Design review of a minibinder against a Phytophthora megakarya Avh protein

The surface covered by the binder was a largely helical face of an avirulence (Avh) protein from Phytophthora megakarya, with hydrophobic side chains bordered by lysines and arginines. All structures and binding outcomes here came from computational prediction, and none was measured.

Target sequence: MFSAILSYLKKIKRFFQSRENVELQSWLKARLSTDDVFKILQLDEAGDKLLSNPNLKRWAAFVEKKIGNPPELMMVMKLRTHYDDATLARMFEFGTKTKGTRKMAKKLQDAQFVRWFLDGKWPNEIIDDVFKVPLGASWTKTDDVQPIWAKYSKYFEKYKPNWRDLQ

Starting binder, 85 residues: MSEEELEAVAKHLGGNPAGREAIEEVLEEIERHFPDPRAARPILLAALRKILENSDDPDADDIVTYLAAILQQALFEARAEERRR

Co-folded model of the target and the binder:
Amino acid sequence: MFSAILSYLKKIKRFFQSRENVELQSWLKARLSTDDVFKILQLDEAGDKLLSNPNLKRWAAFVEKKIGNPPELMMVMKLRTHYDDATLARMFEFGTKTKGTRKMAKKLQDAQFVRWFLDGKWPNEIIDDVFKVPLGASWTKTDDVQPIWAKYSKYFEKYKPNWRDLQ
Amino acid sequence: MSEEELEAVAKHLGGNPAGREAIEEVLEEIERHFPDPRAARPILLAALRKILENSDDPDADDIVTYLAAILQQALFEARAEERRR
């Protein structure tokens, strides 16, 4: 009675999980790259709707299974071959302010900061290297570049605590 | 891990200079800060085995870069933690 109902519910749940697992296993068995699956999911065509695209989470699941956990650093490595860093940085910052994209955007933003830090980029270097702000142009009062710089500066200070004295 | 396996990893990393440098930097830092490798050695060996097992994969170079970055981030975090004591 109770056992039979529980067995039936487990079969239904397993069926939905099995369909998603079959898709991932099919891609893994075909030895598709993370970029191949990105393109199959049409994420290279998502544009400014990348973070709200439901296929982004499907791609993240593939990257986690094939590459490792957490997947976001690998995702950023691949995303920056399809979108420039400034576009990604603005997209991630905007996404942190949107309820449906907040968690994924924060993880990707943090992974982008890791990539910038390991690439040896100091906070003021992202202004011209990433955002291409012309010399003498104002960015300190912007609602996009300034918040990103401030967040990266806080991340950077964790590992380089006297960085303002050296810059 | 056998000498033959280590040679195979080194040969694969020779084709990815940036990934090789990142892995070598992590190894040197582990030796400098953690002279007893008992805690770090299994994690490092697992990373090297993943690199070797996937050397023919189309993501092979990206796997090296990913693992190097994860290890480098862990070292930066450990150094920051030491500084706070």

The starting design, which served as the first baseline, laid its fourth helix across this face. The binder's Asp59 sat at one end, near target Thr34 and Lys66. Its Tyr66 lay midway, against target Ile67, Leu73 and Met74, and its Phe76 lay toward the other end, against target Phe117, Leu118 and Tyr159. All substitutions below were made in the binder.

The first candidate combined Asp59Asn, Tyr66Met, Phe76Leu and Glu77Asp, which seemed to hurt predicted binding severely. No reliable complex emerged, so only the old contacts could be read. Asp59 had hydrogen-bonded to target Thr34 and formed a salt bridge with Lys66, while Glu77 had reached target Lys158 and Tyr159. Removing a charge and two aromatic rings while shortening an acid left several possible causes.

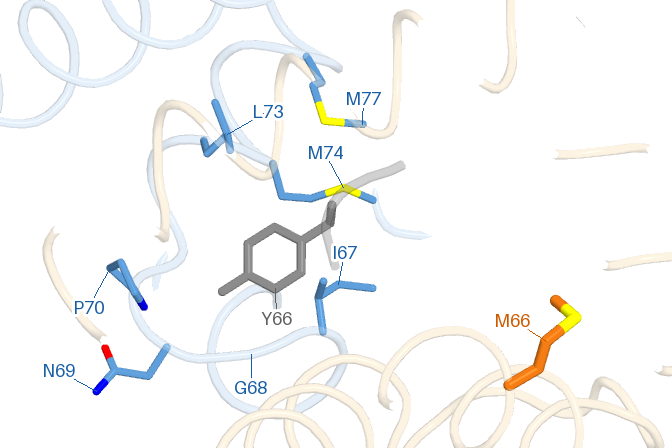
Tyr66Met, laid onto the earlier pose, near target Ile67, Pro70, Leu73 and Met74, with the old side chain gray, the new one orange and target residues blue. Each close-up shows one of several predicted models, with close polar atoms joined by dashes; the text goes by what most predictions agree on, which may be fewer bonds.

Asp56Gln, Pro58Asp, Asp62Leu and Arg83Glu were together predicted to be very unfavorable for binding. The model could not place this binder with confidence. Pro58, in the loop before the fourth helix, had rested on target Ser33, and Asp62 had paired with target Lys78. Losing the proline's rigidity or that charge pair may have contributed.

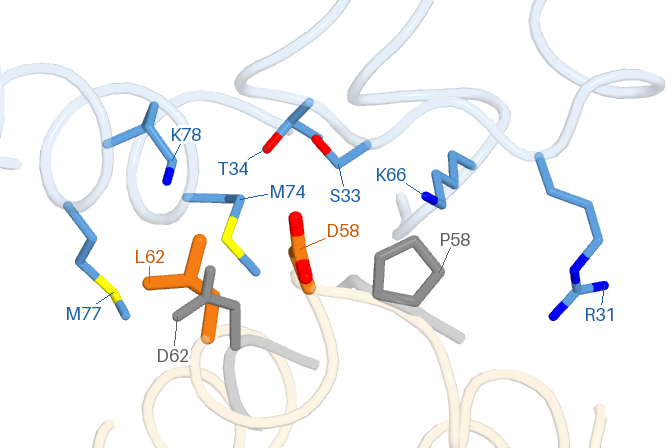
Asp62Leu and Pro58Asp near target Ser33, Met74, Met77 and Lys78.

For Pro58Leu with Asp59Asn, the computed call was that binding fell steeply, again without a trustworthy pose. Asparagine is about the size of aspartate and can still hydrogen-bond, but cannot form the salt bridge to target Lys66. The simultaneous loss of the proline prevented blaming charge alone.

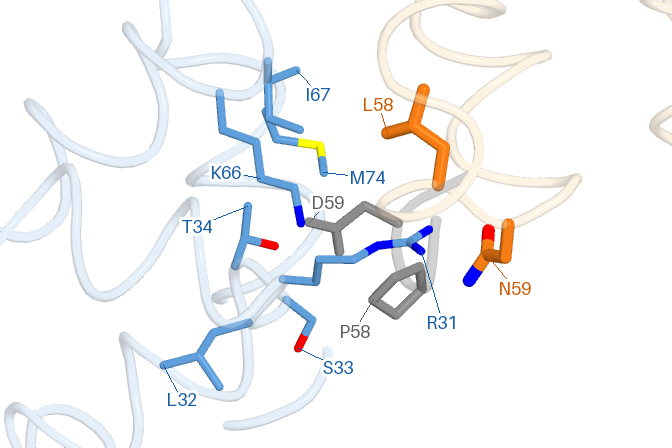
Asp59Asn and Pro58Leu, laid onto the earlier pose, near target Ser33, Thr34 and Lys66.

Against the target, the form carrying Asp56Glu, Pro58Gly, Ile63Phe and Ala69Phe was predicted to perform far worse than the baseline. Its placement was uncertain. Ile63 had leaned on target Ile67, and Ala69 had only grazed target Leu73, Arg115 and Leu118. Two new rings may have crowded the interface, while glycine may have loosened the loop.

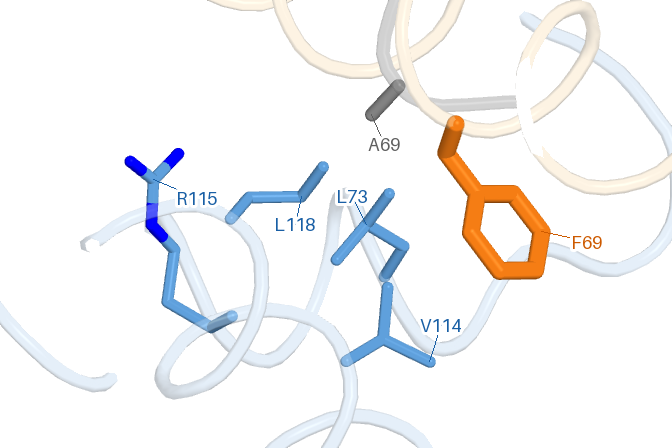
Ala69Phe near target Leu73, Val114, Arg115 and Leu118.

The Asp62Tyr, Ile70Tyr, Phe76Met and Ala80Phe changes seemed to do great harm to modelled binding, leaving no dependable complex. Ile70 had been just within reach of target Pro70 and Leu73, and Ala80 had touched target Tyr159. Added bulk along the helix was one possible cause, and loss of the Phe76 ring another.

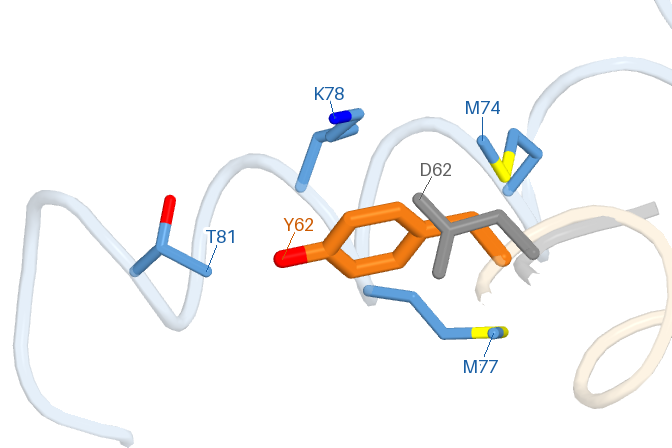
Asp62Tyr near target Met74, Met77, Lys78 and Thr81.

Ala8Val with Arg38Trp was predicted to be favorable for binding and became the baseline. Neither old residue had made steady contact. Trp38, on the third helix, hydrogen-bonded to the backbone of target Phe117 and nestled among Phe117, Leu118, Gly120, Trp122, Phe156 and Lys160. A broad ring with a hydrogen-bond donor suits such an aromatic patch, making it the likelier contributor. However, Val8 also met target Gly68, and the binder's Lys11 and His12 gained hydrogen bonds to the backbone of target Lys65 and Ile67, respectively.

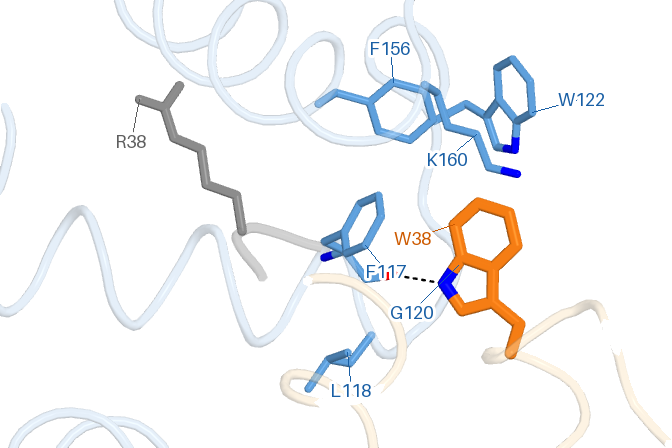
Arg38Trp, with the old binder laid onto the new pose, near target Phe117, Leu118, Trp122, Phe156 and Lys160.

The predicted call for Asp56Ser with Arg83Glu was that binding stayed flat, and the baseline was kept. Ser56 gave up the salt bridge and backbone hydrogen bond that Asp56 had made with target Arg31, and Glu83 lost touch with target Pro161. These peripheral contacts appeared dispensable.

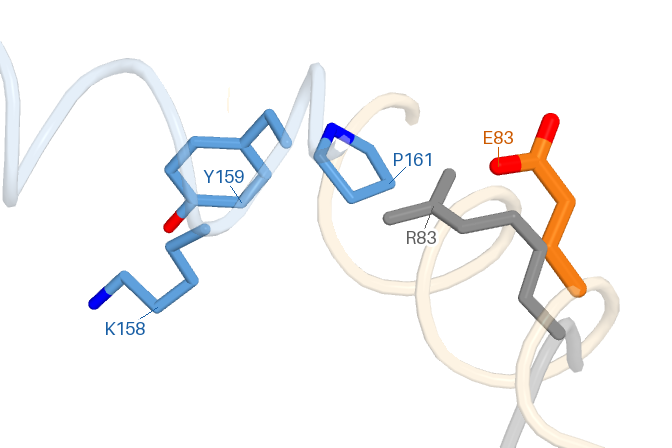
Arg83Glu near target Lys158, Tyr159 and Pro161.

The candidate with Pro35Met, Arg41Lys, Leu52Phe and Ala80Leu was computed to outperform the baseline, and replaced it. Lys41 remained near the like-charged target Arg115, as Arg41 had been, but added a salt bridge to target Asp119. Leu80 pressed against target Lys158 and Tyr159, which alanine had only brushed in the baseline. Positions 35 and 52 made no steady target contact before or after.

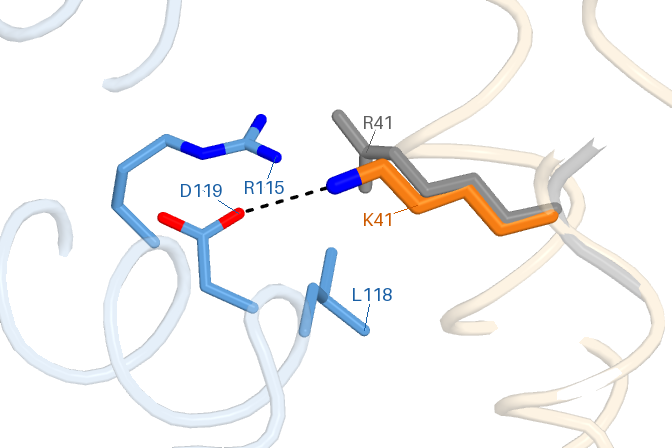
Arg41Lys near target Arg115, Leu118 and Asp119.

Glu4Arg, Asp62Met, Ile63Leu and Phe76Met seemed to hurt predicted binding and were dropped. Arg4 reached target Pro70, and Met62 traded the salt bridge with target Lys78 for nonpolar contact. Leu63 drew back from target Ile67, and the binder's Glu77 lost its pairing with target Lys158. Met76 kept the ring's neighbors, but a flexible chain may have fitted them less well.

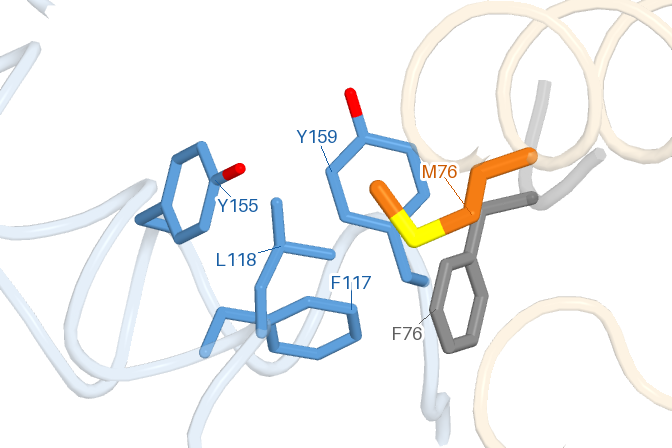
Phe76Met near target Phe117, Leu118, Tyr155 and Tyr159.

Phe52Leu with Leu80Ala was neutral for predicted binding, so the baseline stood. Position 52 stayed off the interface, and Ala80 largely gave up contact with target Lys158 and Tyr159. Since both substitutions were reversions, the earlier gain more likely came from Lys41 or Met35, of which only Lys41 steadily touched the target.

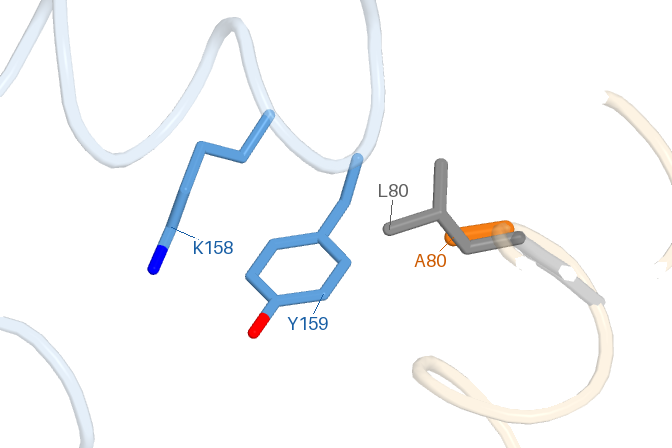
Leu80Ala near target Lys158 and Tyr159.

For Asp62Tyr with Thr65Met, the computed call was level binding, and neither was kept. Tyr62 lay against target Met74, Met77 and Lys78, possibly making up for the lost salt bridge. Met65 touched target Met77 as threonine had. On this baseline, position 62 did not require an acid.

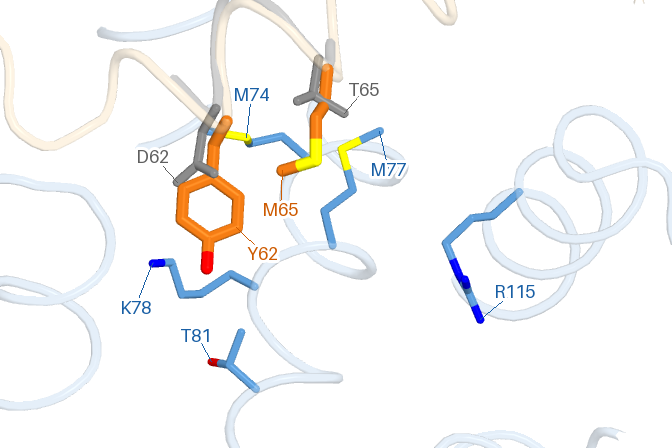
Asp62Tyr and Thr65Met near target Met74, Met77 and Lys78.

The form with Lys11Glu and Tyr66Arg was predicted to fare much worse than the baseline, with no credible docking. Lys11 had hydrogen-bonded to the backbone of target Lys65. Tyr66 had covered target Ile67, Leu73, Met74 and Met77 and hydrogen-bonded to the backbone of Pro70. Arginine probably suited that hydrophobic patch poorly, although the charge reversal at position 11 could also have mattered.

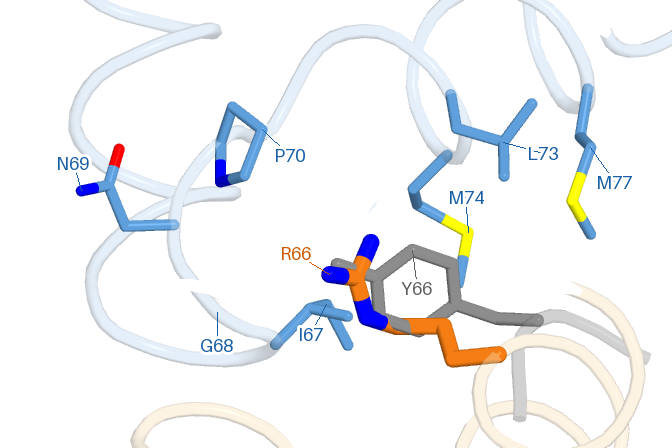
Tyr66Arg, laid onto the earlier pose, near target Ile67, Pro70, Leu73, Met74 and Met77.

The Asp56Asn, Asp59Met, Asp62Gln and Tyr66Pro changes seemed to damage predicted binding badly, and the pose was unresolved. They removed the acids paired with target Arg31, Lys66 and Lys78. Proline also eliminated the tyrosine ring and may have distorted the fourth helix.

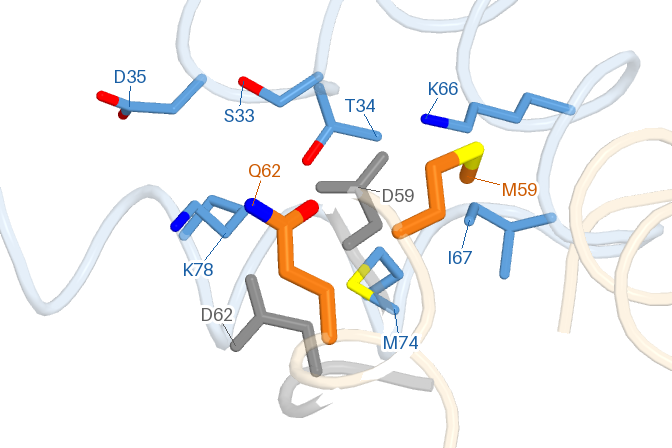
Asp59Met and Asp62Gln, laid onto the earlier pose, near target Thr34, Lys66, Met74 and Lys78.

Glu4Met with Ala69Lys was computed to be favorable for binding, and both were carried forward. Met4 settled on target Pro70, which glutamate had only skimmed. Lys69 reached well beyond the old alanine, lying along target Met77 and Leu118 and forming a salt bridge with Asp119. A slender, flexible chain with a charged tip plausibly suited this mixed surface, though neither substitution was tested alone.

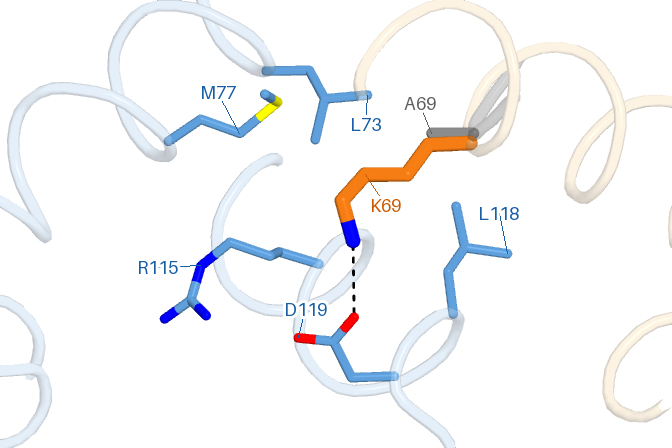
Ala69Lys near target Met77, Arg115, Leu118 and Asp119.

The call for Val8Ile with Gln73His was that predicted binding held steady, leaving the baseline in place. Ile8, like the valine, only skirted target Ile67, Gly68 and Asn69. His73 kept contact with target Leu118 and added a hydrogen bond to Tyr159, while the binder's Glu77 regained its salt bridge with target Lys158. The contacts did not explain the lack of improvement.

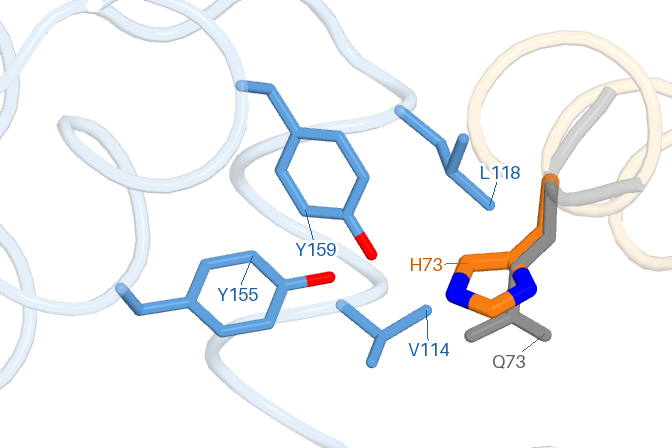
Gln73His near target Val114, Leu118, Tyr155 and Tyr159.

Against the target, the Asp59Ser and Phe76Trp form was predicted to perform far below the baseline, and no convincing complex formed. Serine could not preserve the salt bridge to target Lys66, and tryptophan may have been too large for the space beside target Phe117, Leu118 and Tyr159. Either could have been responsible.

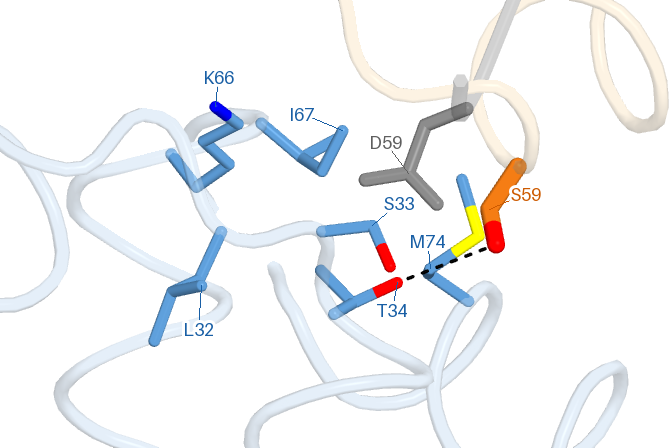
Asp59Ser near target Ser33, Thr34, Lys66 and Ile67.

The best design overall carried Glu4Met, Ala8Val, Pro35Met, Arg38Trp, Arg41Lys, Leu52Phe, Ala69Lys and Ala80Leu. It was predicted to bind far better than the start, with a confidently modelled interface.

Final binder: MSEMELEVVAKHLGGNPAGREAIEEVLEEIERHFMDPWAAKPILLAALRKIFENSDDPDADDIVTYLAKILQQALFEARLEERRR

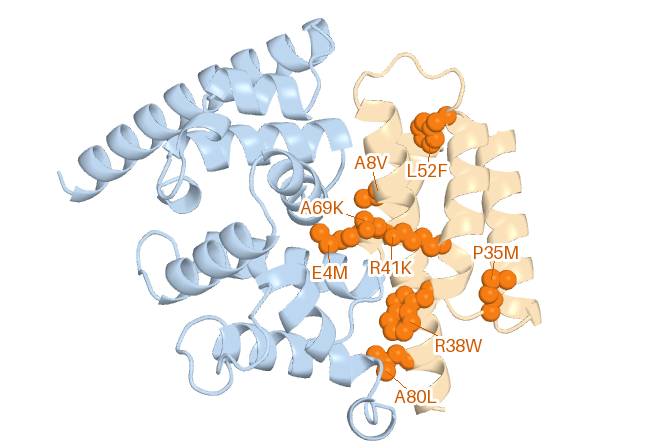
The whole final complex, with the target pale blue, the binder pale orange and side chains that differ from the start shown as orange spheres.

The predictions favored a binder that covered the target's hydrophobic patches with rings: Tyr66 over target Ile67, Leu73 and Met74, Phe76 against target Phe117, Leu118 and Tyr159, and Trp38 beside target Trp122 and Phe156. They also favored complementary charges, with Asp59 facing target Thr34 and Lys66, and lysines at binder positions 41 and 69 reaching target Asp119. Binder positions 8, 52, 56, 62, 65, 73, 80 and 83 tolerated at least some change.

The predictions argued against replacing the binder's Pro58, Asp59, Ile63, Tyr66 or Phe76, or loading several new rings onto the fourth helix at once. Every candidate that did so fared worse, but each carried multiple substitutions, so the importance of any single position remained an inference.